The antibody Fv studied here covers a patch of strands, loops and helix on a DUF4440 domain-containing protein from Bacteroidota. The patch mixes charged, polar and hydrophobic side chains.

Target: MKTTPVLQLHKELLAAIAAKNEPFLREHIRQEFLFTSANADVLNKEAFVKGFAMNPALKLPLFEPSGQQVIMVNETAIVTAVVHINIIRGNNAPEELWERITETYIQDKGQWKLLASQATFIRR

Starting binder: VH: DVQLQESGPGLVKPSQSLSLTCTVTGYSITSGGWWNWIRQFPGNELEWMGYIYSRGRTVYNPSLKSRISITRDTSKNQFFLQLNPVTTEDTATYYCARTPLFFLTLAYWGQGTLVTVSA VL: DIKMTQSPSLMSASPGEKVTMTCSASSSVYFVYWYQQKPRSSPKPWIYLTTVLTSGVPARFSGSGSGTSYSLTISSMEAEDAATYYCQQSDGNSRTFGAGTKLEIK

The predicted pose of the binder on its target:
């Protein structure tokens, strides 16, 4: 299997989060999706889409991945990346963060979809 | 899992200061989220009083702004409420609670402590 | 500040009845949050982001609404559902509660 389609989807999903592109997120994230935040909070698909990506109280002036690595096993892909984040939560001061993410993708009828994601803080 | 426990005097005289401690175990108060004080009056009305953010910024309910202070001791994993001066209208059950970064809900609550303000 | 008005303040339902209670905001909000409280207990998060059930909440509960009008619905009342339910708005840094709806079993 080639890695280019899953890497393209990974980049498109992070861009969709920053752009608040709800239709794209819902199309490419599995219903069974779980996200584990760097603070160890667990979000299902609905909480992730509504409470993080689409939340108007959260702004992401910077949300850019780099250093992607891909492992392919059968119809499963694991992507790791570093994400450079500027985030504004409500009226608080902006925060700059670096996180390492691990994402699990599964093929669903020939189309890659995100099944799981986990973040860990990187200290800088 | 994160646990929160309120402590402090149960009886305070009018015009004095109310001081409460929230002791947090199972999670560092600097690791993420908002650390809130909420009170519930004898008629069951809930009032959000304010929070201290994991990085130290505080936000207060405007109705309390001249009387409230929320502080913390990160080495003890505790945060504090001070309300000064108090009246009998400040009699309530006081809760501390955590808001995780993404949910914006008061997801974890202490068991509450009753504070009576009377002469 | 945004006032949250809950209605009714008190209601009763028999086992199996559908229950709907409402929460109105004085101006448009993004999301409403619901809490269940039983006597001698702290409030428990019940529904967040208007529609998402907290882990462990039975599927007979649902939340709905947008703008200024929101509802909590129980499709079929059970005895354990008797409690007081509070709605809350949280638009960034401010949090405002409704006065609560007390739900009793008949």
């Amino acid at each position: 299997m080639k890695t280019t389609p899953v890497l393209q989807l990974h980049k498109e999903l992070l861009a969709a989060i920053a752009a608040k592109n709800e239709p794209f997120l819902r199309e490419h994230i599995r219903q069974e999706f779980l996200f584990t935040s760097a603070n160890a909070d667990v979000l299902n698909k609905e909480a992730f889409v509504k409470g993080f990506a689409m939340n108007p109280a959260l702004k992401l002036p910077l949300f850019e991945p780099s250093g992607q690595q891909v492992i392919m096993v059968n119809e499963t892909a694991i992507v790791t990346a570093v994400v450079h984040i500027n985030i504004i939560r409500g009226n608080n001061a902006p925060e700059e963060l670096w996180e390492r993410i691990t994402e699990t993708y599964i093929q669903d009828k020939g189309q890659w979809k995100l099944l799981a994601s986990q973040a860990t803080f990187i200290r800088r | 899992d994160v646990q929160l426990q309120e402590s402090g005097p149960g009886l305070v005289k009018p015009s004095q200061s109310l001081s409460l401690t929230c002791t947090v175990t199972g999670y560092s108060i600097t690791s993420g989220g908002w650390w809130n004080w909420i009170r519930q009056f004898p008629g069951n009305e809930l009032e959000w009083m304010g929070y201290i953010y994991s990085r130290g910024r505080t936000v207060y309910n405007p109705s309390l702004k001249s009387r409230i202070s929320i502080t913390r001791d990160t080495s003890k994993n505790q945060f504090f409420l001070q309300l000064n001066p108090v009246t009998t209208e400040d009699t309530a059950t006081y809760y501390c609670a955590r808001t995780p970064l993404f949910f914006l809900t008061l997801a974890y609550w202490g068991q509450g402590t009753l504070v009576t303000v009377s002469a | 500040d945004i006032k949250m008005t809950q209605s009714p303040s008190l209601m009763s339902a028999s086992p199996g009845e559908k229950v709907t209670m409402t929460c109105s905001a004085s101006s448009s909000v993004y999301f409403v949050y619901w809490y269940q409280q039983k006597p001698r207990s702290s409030p428990k998060p019940w529904i967040y982001l208007t529609t998402v059930l907290t882990s462990g909440v039975p599927a007979r509960f649902s939340g709905s609404g947008s703008g200024t009008s929101y509802s909590l619905t129980i499709s079929s009342m059970e005895a354990e559902d008797a409690a007081t339910y509070y709605c809350q708005q949280s638009d960034g840094n401010s949090r405002t509660f409704g006065a609560g709806t007390k739900l009793e079993i008949k």

All structures and outcomes are computed predictions, with no experiment behind them. Binder residues are marked HC (heavy chain) or LC (light chain), unmarked residues belong to the target, and numbering runs sequentially along each chain. Each mutant is built on and compared with the parent, the best design so far, and its replacements carry forward only if it becomes the parent.

Q: HC Y51, in CDR-H2, only grazes N92. What follows from Y to F at position 51?

A: Predicted binding is far weaker, and the mutant cannot be placed reliably. Only a hydroxyl is removed, and so faint a contact does not explain the loss.

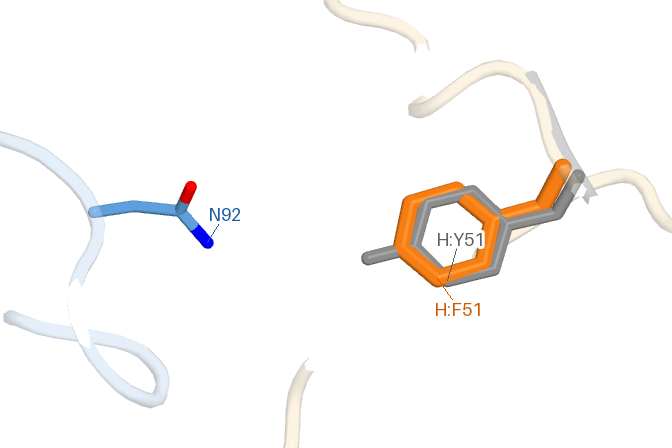
Y to F at HC position 51 near N92, with the old side chain gray, the new one orange and the target blue. These views use one predicted model apiece and draw its polar contacts as dashes; the text follows the consensus of the predictions, so the two can differ.

Q: HC R98 forms a salt bridge with D41, and LC L49 rests against A47, K50 and G51. What about R to H at HC position 98 with L to W at LC position 49?

A: The pair is predicted to be highly deleterious, leaving no dependable binding mode. Histidine may lose the bridge, tryptophan may crowd the helix, or both.

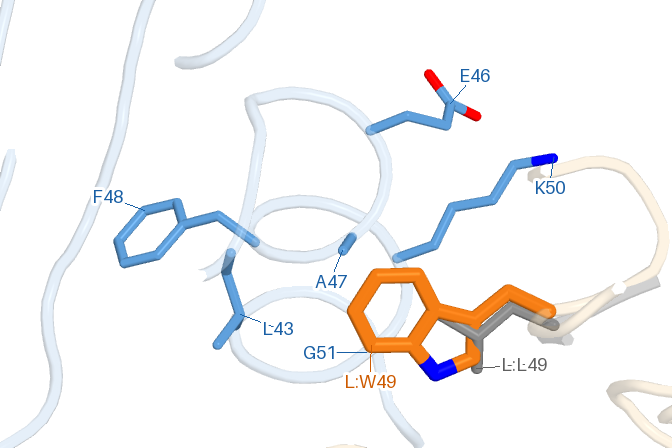
L to W at LC position 49, overlaid on the parent's pose beside A47, K50 and G51.

Q: In CDR-H3, HC P100 brushes D41, while HC L101 contacts N39 and R89. How do P to L at position 100 and L to F at position 101 fare?

A: They are predicted to be neutral. The leucine meets D41, and the phenylalanine lies against L43 with its backbone hydrogen-bonded to D41. HC Y53 loses its bonds to R89 and E95, so gains and losses may cancel.

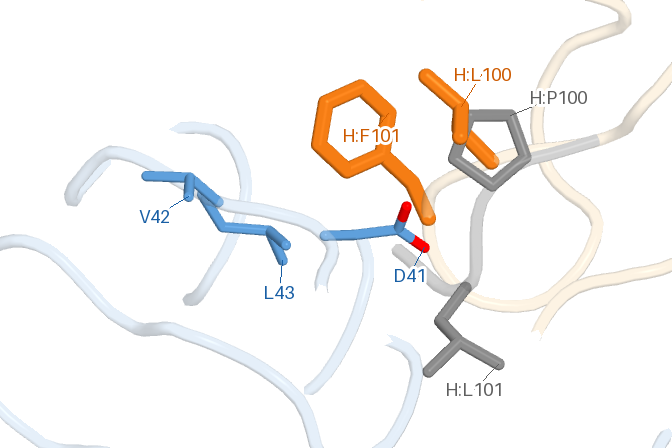
P to L at HC position 100 and L to F at 101, with the parent overlaid on the new pose near D41, V42 and L43.

Q: HC S54 has no steady contact, and LC Y30 leans on P56. What comes of S to Y at HC position 54 with Y to N at LC position 30?

A: This mutant is superior by the score and becomes the parent. The new tyrosine lies along E95 and hydrogen-bonds to it, while the asparagine still meets P56. The added reach in CDR-H2 is a plausible cause, though neither replacement is tested alone.

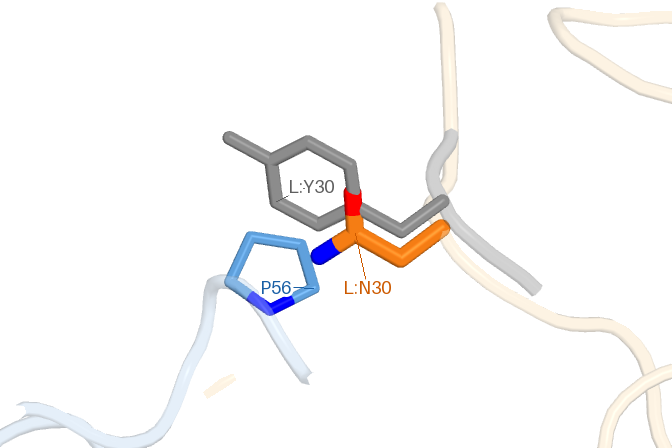
Y to N at LC position 30, beside P56.

Q: LC N30 sits against P56. Does N to D at position 30 matter?

A: Predicted binding is essentially unchanged. Aspartate keeps the contact, suggesting that this spot tolerates a negative charge without rewarding it.

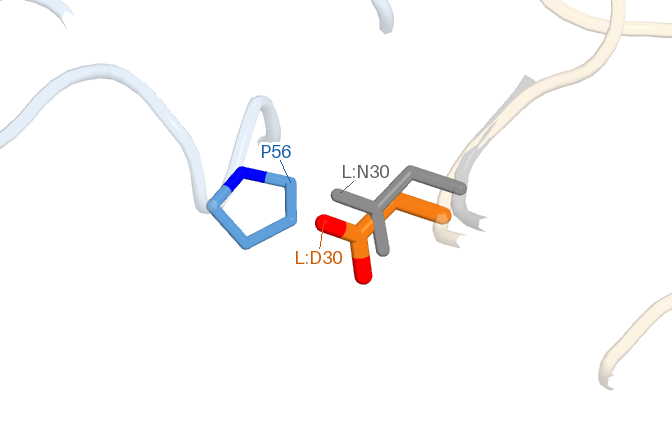
N to D at LC position 30, beside P56.

Q: HC F103, in CDR-H3, covers D41 and L43. What does F to K at position 103 do?

A: The mutant is far inferior by the score, with no credible placement. Although lysine could in principle pair with D41, covering the hydrophobic L43 probably matters more.

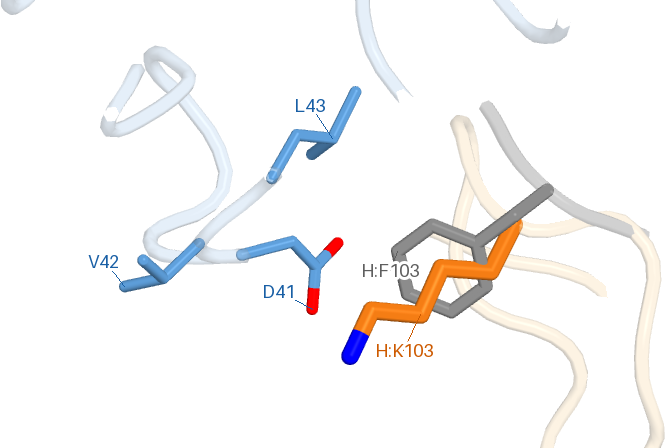
F to K at HC position 103, overlaid on the parent's pose near D41, V42 and L43.

Q: HC L104 skims N55, and LC N93 hydrogen-bonds to N91. What happens with L to F at HC position 104 and N to D at LC position 93?

A: Predicted binding is stronger, making this the new parent. The phenylalanine reaches G51, N55 and L58, and the aspartate keeps the bond while settling against N91. The larger ring may fill space that leucine leaves open, but either replacement could contribute.

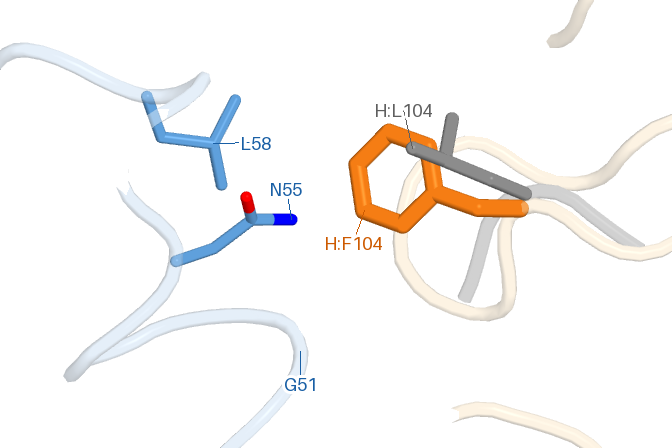
L to F at HC position 104, among G51, N55 and L58.

Q: HC Y53 hydrogen-bonds to R89 and E95 and touches N92, while HC F104 contacts G51, N55 and L58. What of Y to S at position 53 with F to L at position 104?

A: Together they are predicted to be deleterious. Serine makes no lasting contact, and the binder shifts, with the leucine now at D41 and L43. Both smaller side chains probably give up useful anchorage.

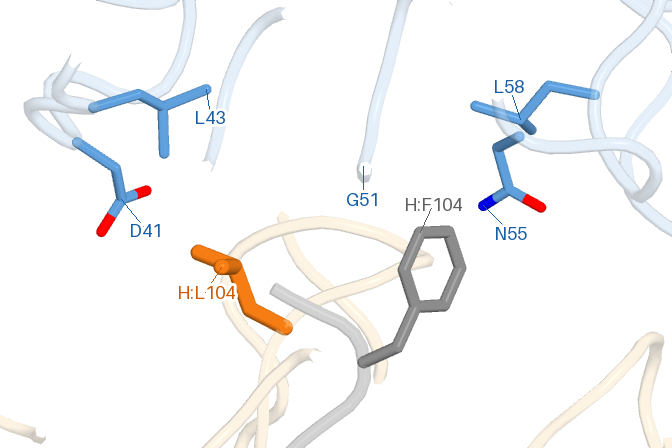
F to L at HC position 104, shown with D41, L43, G51, N55 and L58.

Q: The backbone of HC S31 bonds to N39, and HC Y53 bonds to R89 and E95. How does S to M at position 31 fare alongside Y to H at position 53?

A: By the score, the mutant is inferior. Methionine keeps the backbone bond and adds contact with N39, but histidine scarcely reaches E95. As with serine, losing the long tyrosine and its hydroxyl is the likely cost.

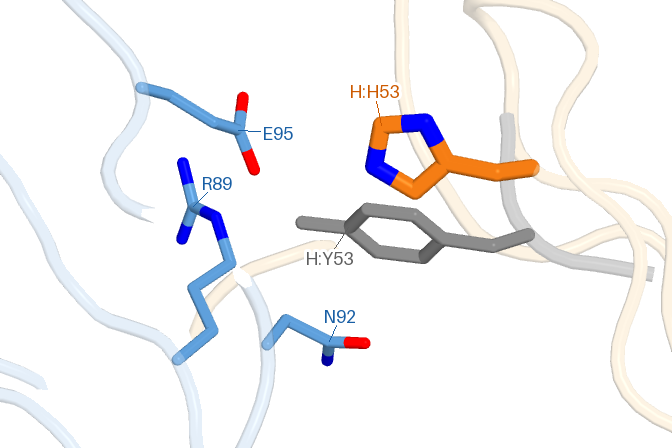
Y to H at HC position 53, near R89, N92 and E95.

Q: HC R98 pairs with D41, and framework residue LC Y48 lies against A47. What results from R to E at HC position 98 with Y to H at LC position 48?

A: Predicted binding is much weaker. The salt bridge is gone, glutamate only brushes N39, and histidine hardly meets A47. Putting an acid near the acidic D41 is the likelier culprit.

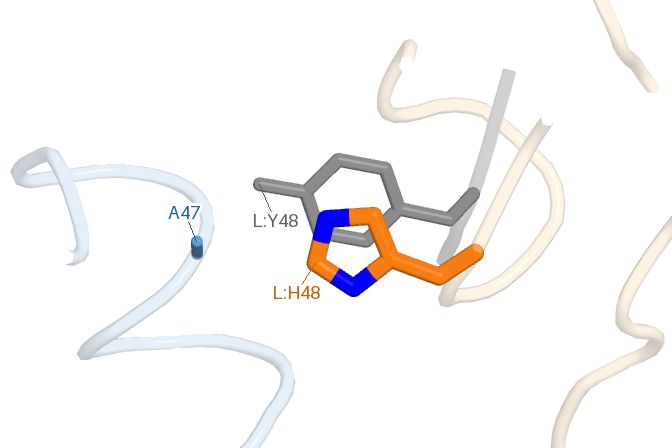
Y to H at LC position 48, near A47.

Q: HC Y54 hydrogen-bonds to E95, and HC R57 to N92 and the backbone of N91. What about Y to H at position 54 with R to Y at position 57?

A: The combination is predicted to be deleterious. Histidine only grazes E95, and the new tyrosine holds N92 but not N91. Either lost bond could be responsible.

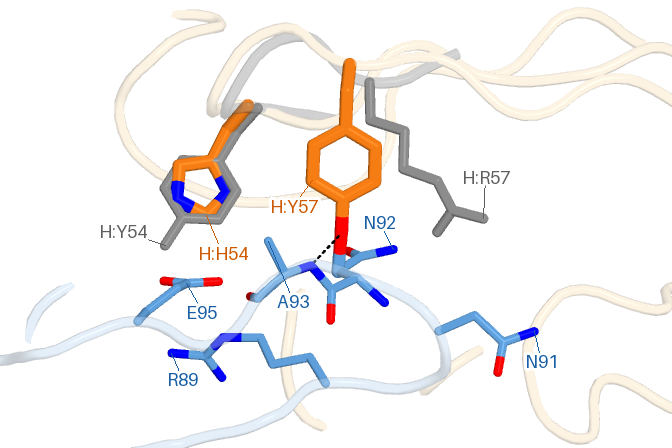
Y to H at HC position 54 and R to Y at 57, near N91, N92 and E95.

Q: HC P100 lightly contacts D41, and HC F103 rests on V42 and L43. What follows from P to G at position 100 with F to R at position 103?

A: This mutant is far inferior by the score, and its position on the target is uncertain. As with lysine, a charge at HC position 103 probably suits the hydrophobic strand poorly. Glycine may also loosen the loop.

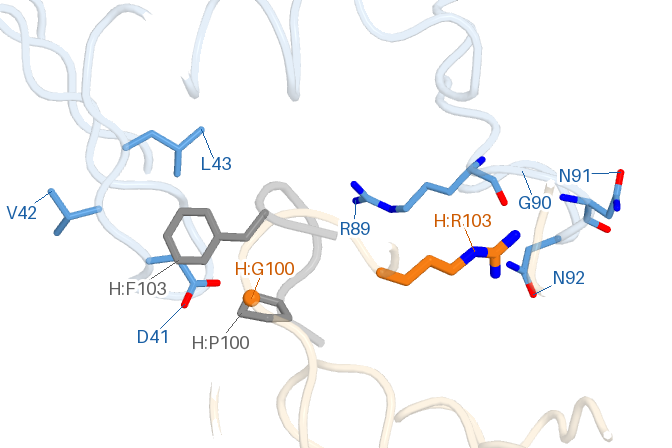
P to G at HC position 100 and F to R at 103, overlaid on the parent's pose near D41, V42, L43 and R89.

Q: HC W34, in CDR-H1, makes only glancing contact with R89 and N92. What does W to D at position 34 bring?

A: The replacement is predicted to be beneficial, and the mutant becomes the parent. Aspartate forms a salt bridge with R89, which now hydrogen-bonds to HC Y51 instead of HC Y53, while HC Y54 trades its E95 bond for contact with F121. A complementary charge apparently serves R89 better than a bulky ring.

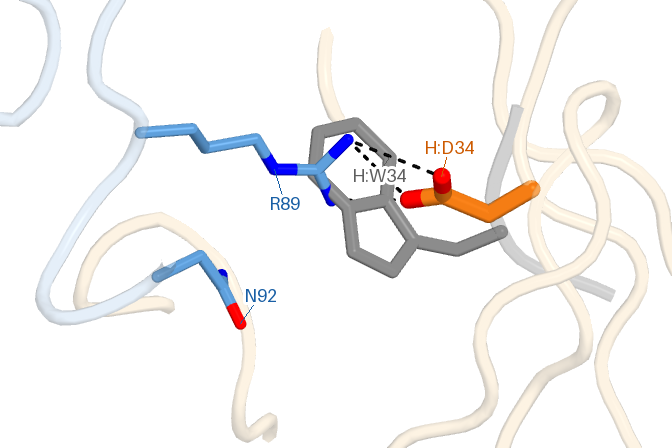
W to D at HC position 34, near R89 and N92.

Q: LC Y48 now just skims A47, and LC R95 sits near the like-charged R89. How do Y to G at position 48 and R to Y at position 95 fare?

A: The score stays about level. Glycine has no steady contact, and tyrosine brushes R89. Any relief from repulsion may be offset by the loss of a salt bridge between LC D93 and R89. The ring at LC position 48 seems dispensable, which points further to HC R98 in the earlier charge reversal.

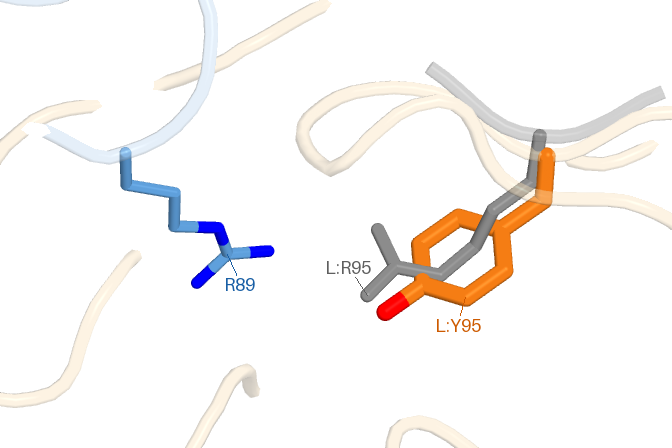
R to Y at LC position 95, near R89.

Q: HC R57 bridges to E95, touches N92 and lies near R89, while HC F102 nestles against L43, F52 and L58. What comes of R to Y at position 57 with F to M at position 102?

A: Predicted binding is weaker. Tyrosine bonds to N92 but cannot form the salt bridge, and methionine keeps L43 and F52 while trading L58 for F35. Both mutants with HC Y57 lose ground, hinting that arginine is preferred, though each carries another replacement.

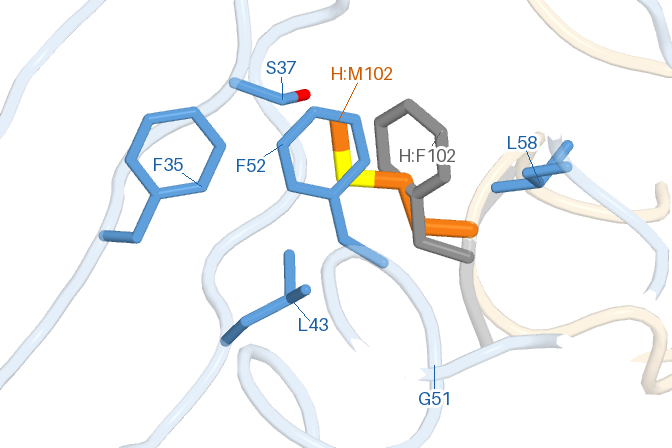
F to M at HC position 102, among F35, L43, F52 and L58.

Q: HC Y54 rests on F121, and the backbone of LC G92 bonds to R89. What about Y to L at HC position 54 with G to A at LC position 92?

A: The mutant is inferior by the score. Leucine meets E95 instead of F121, and alanine touches R89 without the backbone bond. The lost aromatic contact or the lost bond could account for it.

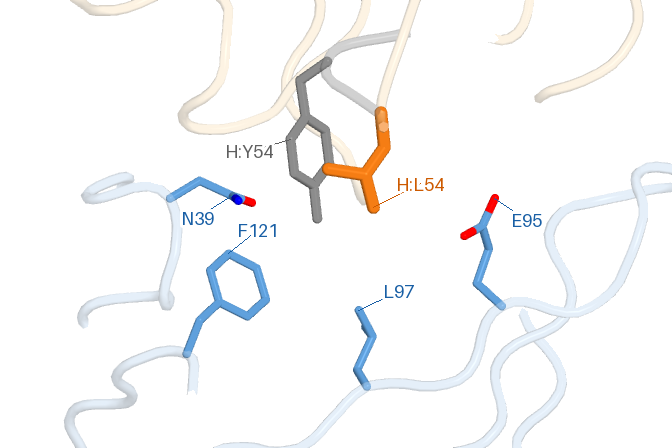
Y to L at HC position 54, near E95, L97 and F121.

The best design overall is the mutant that introduces HC D34, and it also carries HC Y54, HC F104, LC N30 and LC D93. Its predicted binding is far stronger than that of the starting binder, and its interface is modelled with confidence.

Final binder: VH: DVQLQESGPGLVKPSQSLSLTCTVTGYSITSGGDWNWIRQFPGNELEWMGYIYYRGRTVYNPSLKSRISITRDTSKNQFFLQLNPVTTEDTATYYCARTPLFFFTLAYWGQGTLVTVSA VL: DIKMTQSPSLMSASPGEKVTMTCSASSSVNFVYWYQQKPRSSPKPWIYLTTVLTSGVPARFSGSGSGTSYSLTISSMEAEDAATYYCQQSDGDSRTFGAGTKLEIK

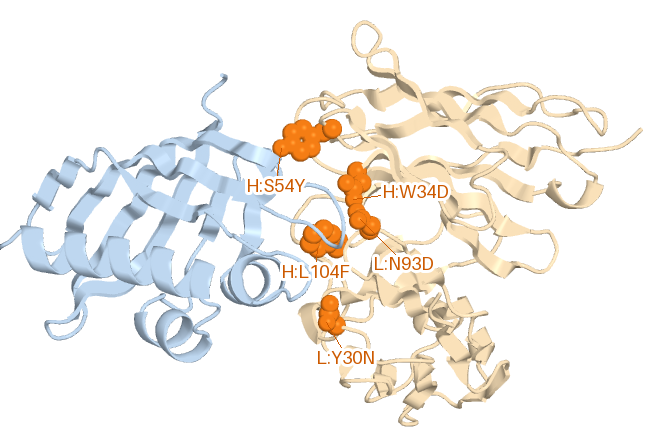
The final complex, with the target pale blue, the binder pale orange and the side chains that differ from the start as orange spheres.

On this target, the predictions favor phenylalanines at HC positions 102 to 104, covering L43, A47, F52 and L58, flanked by complementary charges. HC R98 pairs with D41, HC R55 and HC R57 with E95, and HC D34 and LC D93 with R89. Tyrosines suit HC positions 51, 53 and 54, where they meet R89, E95 and F121 respectively. At the edges, HC Y27 and HC S31 bond to N39, and LC L49 lies along the helix.

The predictions argue against a positive charge at HC position 103 and against removing the hydroxyl of HC Y51. With less certainty, since those replacements come in pairs, they also disfavor giving up HC R98 or HC R57, or shortening HC Y53 or HC Y54. LC positions 30 and 48 appear more forgiving.